Engineer: The target is a DUF5946 family protein from Actinomycetes, possibly a single domain of it. What is the site like?

Analyst: It is mostly helical, with adjoining loops, and mixes nonpolar, polar and charged side chains.

Engineer: The target sequence is: MSECADCHAVGRFGSCEDLFHVLLALDHQRLAPWGPHHGVNVACYYLQHPSTAPKNTDDGQWAMIEAYGTGGLEAVNQIQSRRVAENRHGLFKPHDAMPAPARIHPPSFTIEDLSVDGSFPAEGYERRMNRWVSSVISERLGPV

The starting design, a 64-residue minibinder, is: QIEIDEEELKDFVRYLLGDEYYNLLFNRDDDDDDDDEEVEELLEELLEHARRTMQKFLEVMARR

Predicted starting complex, target first:
């Protein structure tokens, strides 16, 4: 098993894709702490895995990360509602979206780190999410 | 390979990507008459990505 080409996780507990689907299964159950972080989980994962992310979604995912860093889950919910209104009027176009900054540094925290041992334990999850978000930010804006 | 019907895919898109992309893919206004060919291609690629992701998600759920 070789390391992830995008985030360089070594794959001790499965590929990054395997881990992502496990995380999705956990947050699908709507149980804390996983469920409330669903949108941030998705944003962090796709921003660290550009080769598998859907095209032209990273600007939106980056805005999610910025909102989370500024005002937590409440800020994420507010920005999500505004974007839906804008898209209904045809205001969102891929060519007009503000670009996410380019990735210029390696990740310091990955989905494998979040998982601890592949199981994503509830204890300490919020602190690990904050570290994951910090890694995503530093990959594009520089070390903090 | 698990079969996925369109209503299940719509629900999964809403779950995975949120209301923003769900509405973009499935609830576009009629007066969005500037449907660029490039935008349509991006929406189809997004839907194809979601379908593949849902397939793997269901495989994980079935193993539990």

Analyst: All structures and binding outcomes here are computed predictions, and none comes from an assay. Each design mutates the baseline, meaning the best binder so far. The starting design has no reliable placement on the target.

Engineer: What do the binder mutations L17K and R64L do?

Analyst: They give a poorer predicted binder. Helix 1 trades a leucine for a charge and the C-terminus does the reverse, but with neither version reliably docked, contacts cannot explain it.

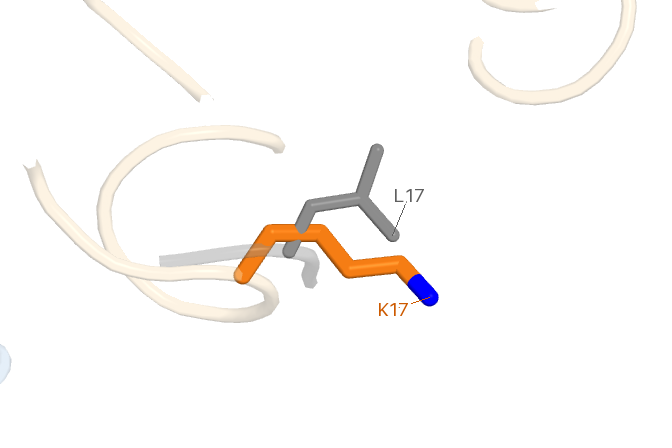
L17K with the old binder laid onto the new pose; close-ups show old side chains in gray, new ones in orange and target residues in blue, though none is near enough here. In every panel, a dashed line is a polar contact in that particular model; the text follows the consensus of the predictions, so the two can differ.

Engineer: And L16A with D19A?

Analyst: This too is a poorer predicted binder. Alanine removes nonpolar bulk from helix 1 and a charge from helix 2, and the placement stays uncertain.

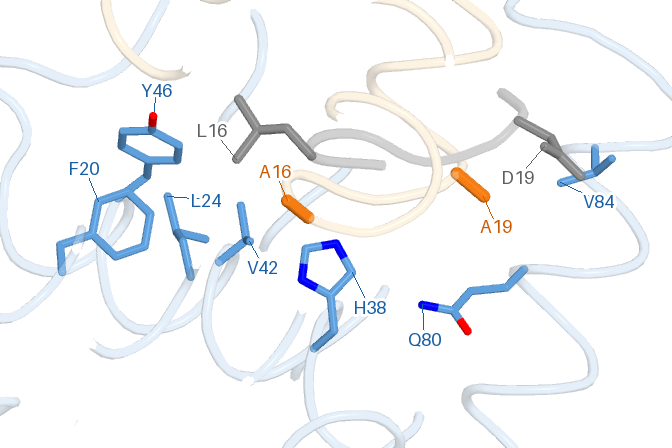
L16A and D19A, with target residues including F20, L24, Y46 and V84.

Engineer: What about L17G and G18A?

Analyst: The result is a poorer predicted binder, still without a dependable pose. Glycine may loosen helix 1 while alanine restricts the following loop. Both designs replacing L17 fare worse, though each carries another mutation.

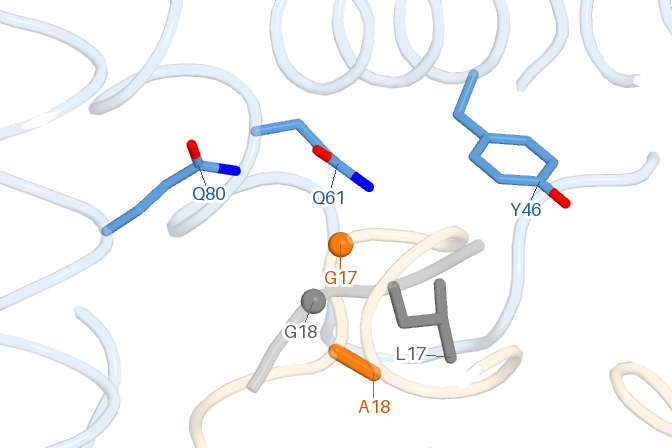
L17G and G18A, with target Y46, Q61 and Q80.

Engineer: How does D19E with L46I fare?

Analyst: Predicted binding is about the same. These conservative swaps keep an acid in helix 2 and a nonpolar residue in helix 4, and neither settles the docking.

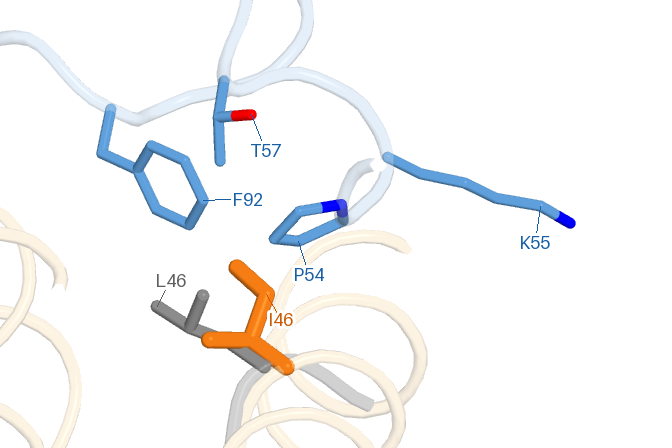
L46I, with target P54, K55, T57 and F92.

Engineer: And D32E with E45N?

Analyst: It is neither a better nor a poorer predicted binder. Lengthening an acid in helix 3 and neutralizing one in helix 4 leave the pose unresolved.

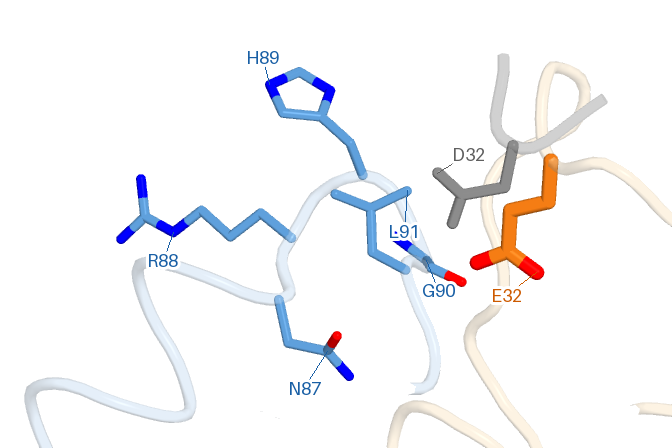
D32E, with target N87, R88, H89, G90 and L91.

Engineer: What comes of E38G and R64K?

Analyst: The prediction hardly moves. Helix 4 loses an acid and the terminus stays positive, with no trustworthy interface to interpret.

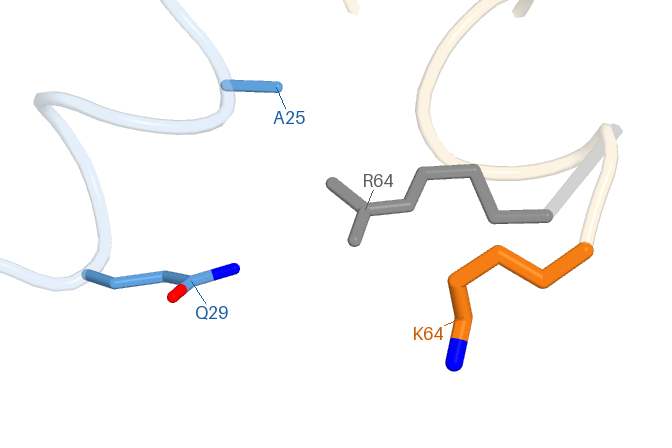
R64K, with target A25 and Q29.

Engineer: What about N23D with D32E?

Analyst: It is a comparable predicted binder. The added negative charge in helix 2 brings no definite pose, and the starting design remains the baseline.

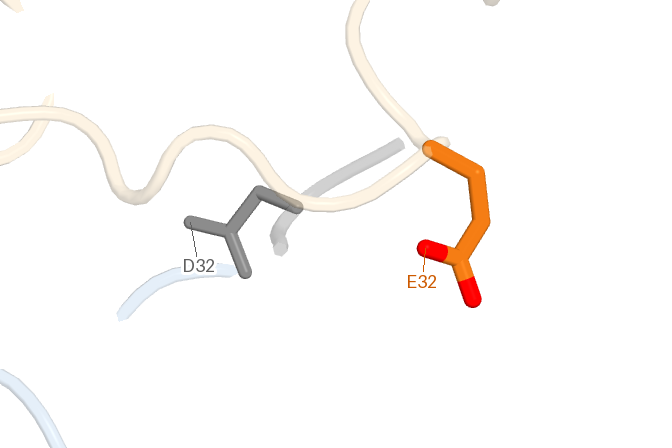
D32E with the old binder laid onto the new pose and no target residue near enough to draw.

Engineer: And N23D with L42W?

Analyst: That is a better predicted binder, and it becomes the baseline. A credible pose appears, in which binder D23 forms a salt bridge with target R88. In helix 4, binder W42 hydrogen-bonds to the backbone of target K55 and rests against target N56, F92 and P94.

Tryptophan offers both a broad ring and an NH donor, which plausibly suits these loops. Since N23D made no difference alongside D32E, I suspect W42 matters, but it may need the salt bridge too.

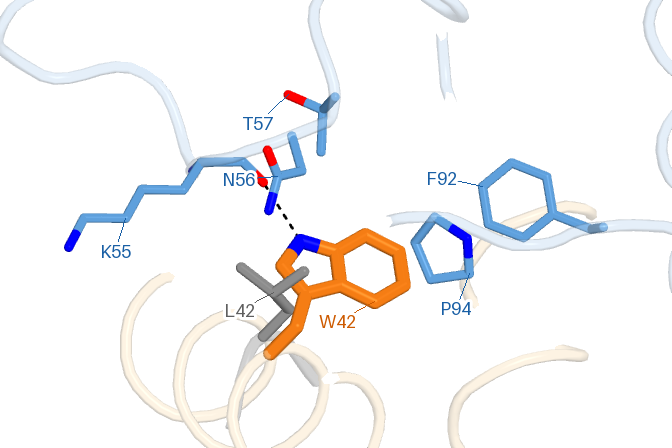
L42W, with target K55, N56, T57, F92 and P94.

Engineer: From there, what do L17K and Y21R do?

Analyst: They make a poorer predicted binder, and the pose becomes unreliable. In the baseline, binder L17 grazes target Y46 and binder Y21 lies against target T57. Long positive side chains may fit badly there, or losing L17 may unsettle the binder's own fold.

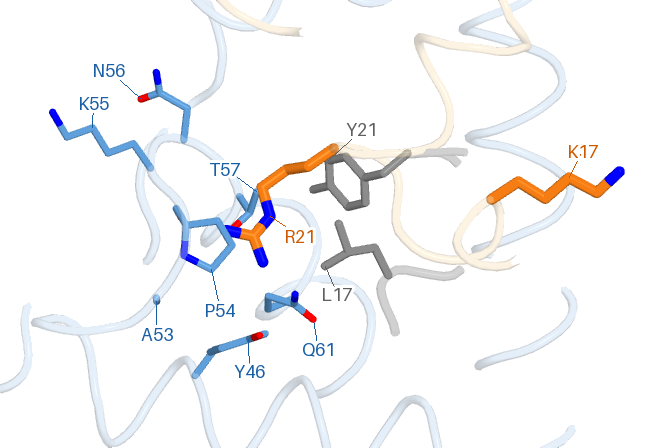
Y21R and L17K laid onto the baseline's pose, with target residues including Y46, P54 and T57.

Engineer: How about E20D with V60F?

Analyst: Predicted binding is essentially unchanged. The shorter acid in helix 2 keeps its salt bridge to target R83 and adds contact with target F92. In helix 4, binder F60 reaches target D18 and V22 as well as H21, which valine already touches. Meanwhile, binder L24 loses target N87 and binder V39 loses target P94, so gains and losses may cancel.

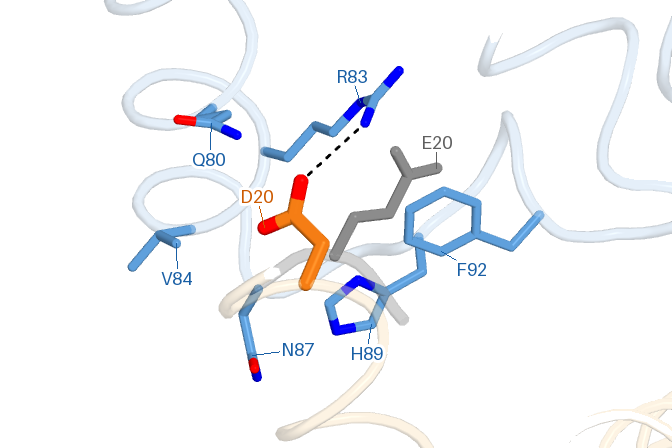
E20D, with target residues including R83, N87 and F92.

Engineer: What happens with Y15F and K56L?

Analyst: This is a far better predicted binder and the new baseline. In helix 1, the hydrogen bonds of binder Y15 to target D27 and the backbone of target L24 and H28 disappear. Phenylalanine packs against all of these and target H38, keeping the backbone hydrogen bond to H38. In helix 4, binder L56 gives up lysine's salt bridge with target E17 but still leans on E17 and H21.

Burying polar groups costs them their water, and those bonds may not repay the cost. Either mutation could account for the gain.

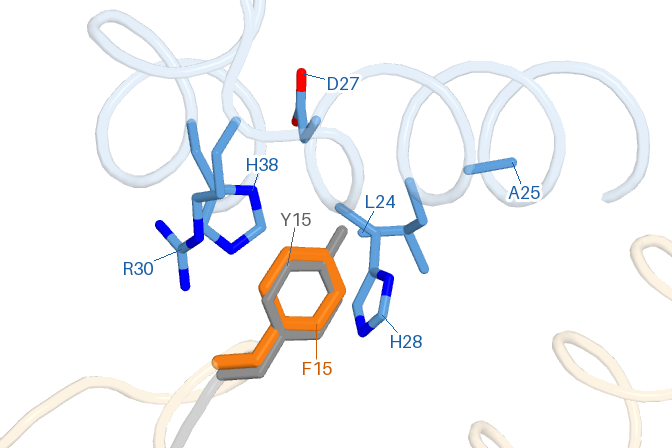
Y15F, with target residues including L24, D27, H28 and H38.

Engineer: And F15Y with Y21L?

Analyst: It is a poorer predicted binder. The restored tyrosine hydrogen-bonds to target D27, H38 and the backbone of L24 and H28, but lacks phenylalanine's packing against L24 and D27. Binder position 21 switches from target T57 to F92. This fits a preference for a plain ring at position 15, though Y21L could contribute.

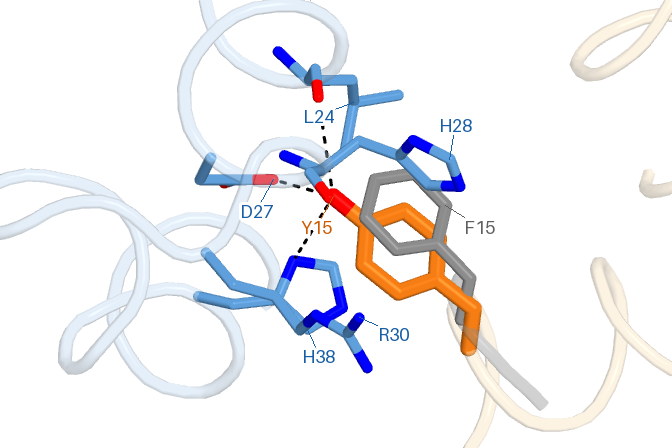
F15Y, with target L24, D27, H28, R30 and H38.

Engineer: What about E20D with L24F?

Analyst: It is a similar predicted binder. Binder D20 again holds target R83 and touches F92. The larger binder residue 24, also in helix 2, keeps target F92 but exchanges N87 for P94. Elsewhere, binder L16 gains target Y46 and binder Y21 gains target F92 and P94, while binder W42 loses F92. The packing seems merely redistributed.

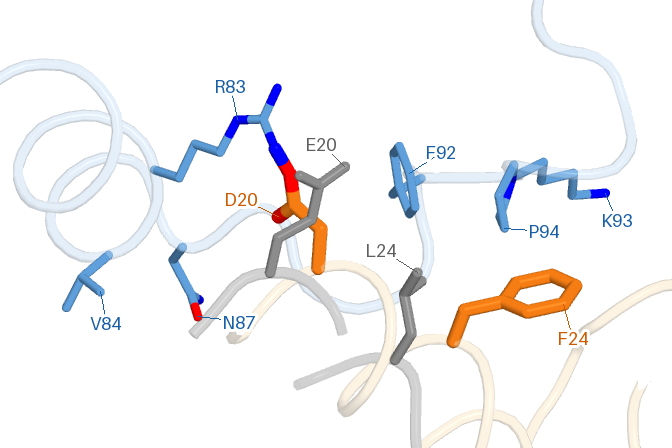
E20D and L24F, with target residues including R83, N87, F92 and P94.

Engineer: How do D36P and T53N fare?

Analyst: They yield a much better predicted binder, which takes over as the baseline. In helix 4, binder T53 only brushes target H21, L24 and Y46, whereas asparagine hydrogen-bonds to H21, probably because its amide reaches farther. In the loop, binder D36 skims target K93, and proline has no lasting contact. It might help by stiffening the loop, so the credit stays shared.

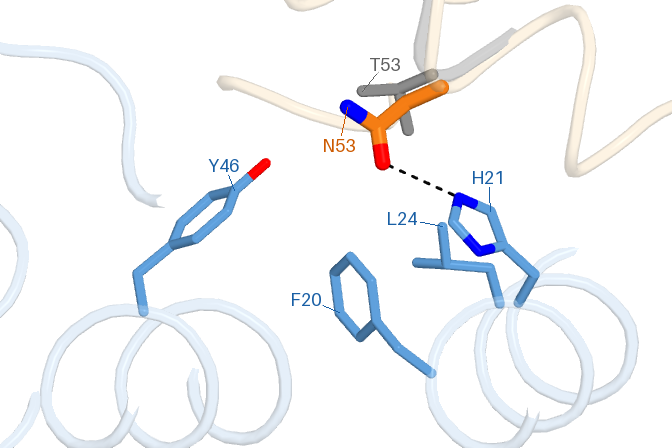
T53N, with target F20, H21, L24 and Y46.

Engineer: And F12V with R64N?

Analyst: That is a far poorer predicted binder. Binder F12, in helix 1, loses its faint contact with target L24, as does terminal R64 with target A25 and L26. Binder F57 also comes off target A25, although binder D34 gains a salt bridge to target K93. These modest changes hardly explain the drop; perhaps F12 supports the binder's own core.

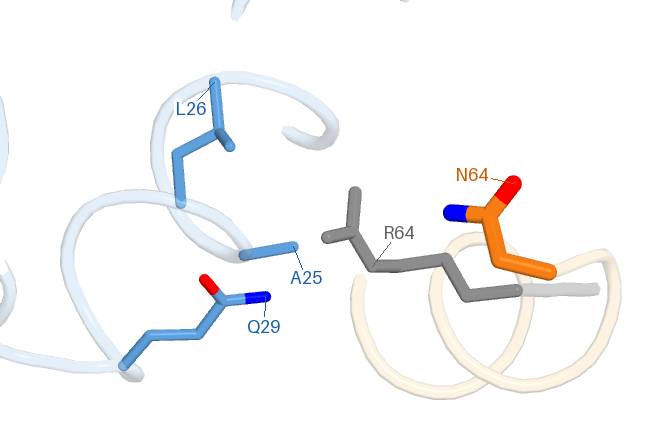
R64N, with target A25, L26 and Q29.

Engineer: What do N53T and R64Q do?

Analyst: They give a poorer predicted binder. Threonine forfeits the hydrogen bond to target H21, and glutamine makes no persistent contact. Binder R52 also loses its salt bridge to target E17, while binder V39 picks up target H95. With P36 still present, this supports a role for N53, though losing R64 may also matter.

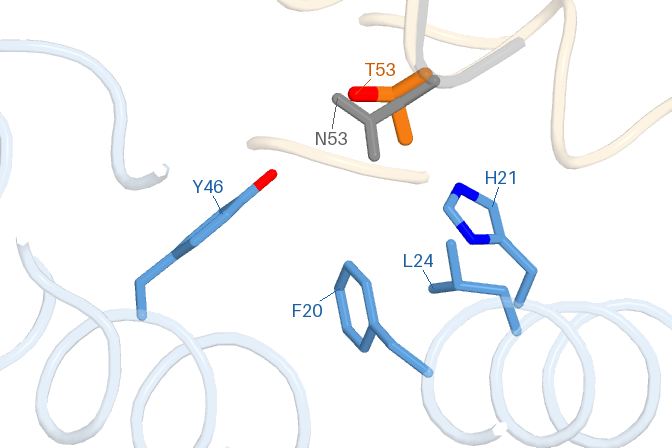
N53T, with target F20, H21, L24 and Y46.

Engineer: How about L24F with V60L?

Analyst: The design is a much poorer predicted binder. Binder F24 keeps target F92 but loses N87. Binder L60 touches target H21 and V22 just as valine does, yet neighboring binder M61 loses target A25. Phenylalanine was tolerated at each position on earlier baselines, so size alone is no explanation. This particular pair may fit the current interface badly.

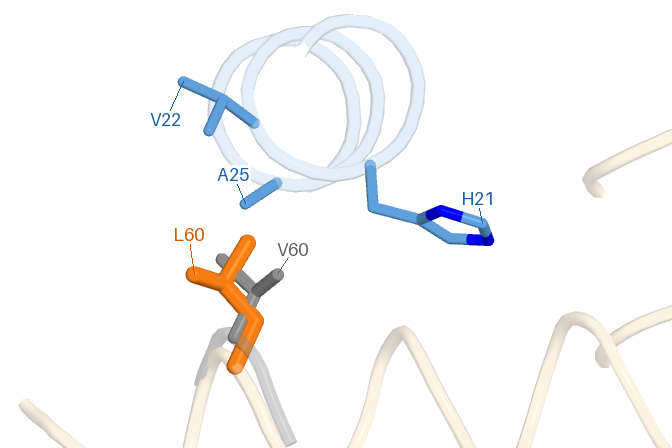
V60L, with target H21, V22 and A25.

Engineer: And F12I with F15Y?

Analyst: It is a far poorer predicted binder, with no dependable pose. In the baseline, binder F15 nestles against target L24, D27, H28 and H38, with binder F12 just reaching L24. Earlier designs dock with Y15, so the hydroxyl alone seems insufficient to explain this. Both designs replacing F12 fall sharply, which suggests its ring matters, though neither isolates it.

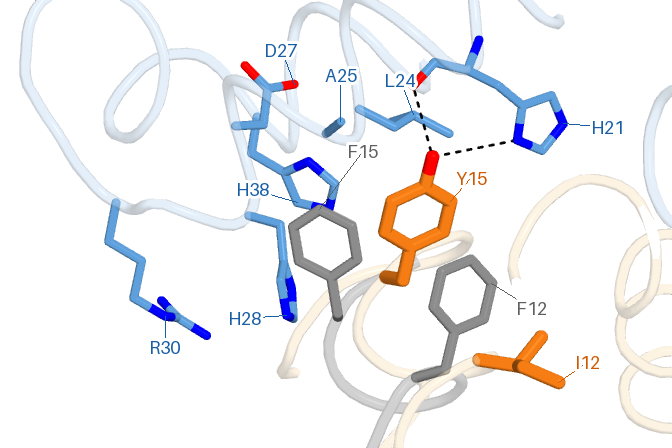
F15Y and F12I, with target residues including L24, D27, H28 and H38.

Engineer: What about D19P with Y21L?

Analyst: It is an equivalent predicted binder, so the baseline stays. Proline, early in helix 2, grazes target V84 as aspartate does, and leucine only skims target T57. Binder N53 gains a backbone hydrogen bond to target H21, while binder L24 loses target N87. This tolerance of Y21L points toward F15Y as the cause of their earlier joint loss.

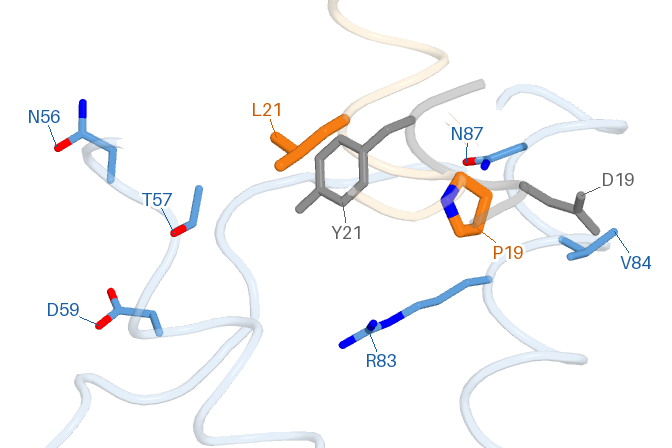
Y21L and D19P, with target residues including T57, R83 and V84.

Engineer: Which design is best overall?

Analyst: The one carrying Y15F, N23D, D36P, L42W, T53N and K56L. It is a far better predicted binder than the start, with a confidently modelled interface.

Its sequence is: QIEIDEEELKDFVRFLLGDEYYDLLFNRDDDDDDDPEEVEEWLEELLEHARRNMQLFLEVMARR

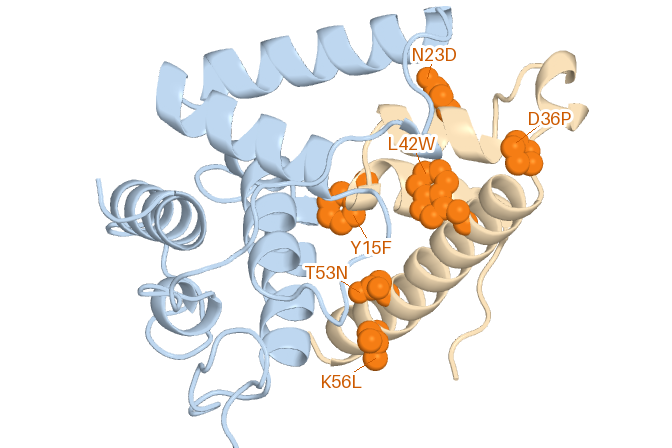
The final complex, with the target pale blue, the binder pale orange and side chains that differ from the start as orange spheres.

Engineer: So what does this target want from a binder?

Analyst: The predictions favor nonpolar packing on its helices. Binder F15 supplies a plain aromatic ring against target L24, D27, H28 and H38, with binder L16 on target F20 and L24. Binder L56, F57, V60 and M61 cover the target's helical face from E17 to H28. At the target's loops, they favor binder W42 against K55, N56 and P94, binder L46 on P54, and binder L24 on F92.

The favored polar groups each have a partner: binder acids at 20 and 23 for target R83 and R88, binder R52 for target E17, binder H49 for target Y46, and binder N53 for target H21. Binder P36 is retained, possibly for its effect on the loop.

Every mutation came paired, so the cautions are tentative. The predictions argue against tyrosine at binder position 15, threonine at 53, replacing F12 or L17, and combining L24F with V60L. They also suggest keeping R64, or at least its charge.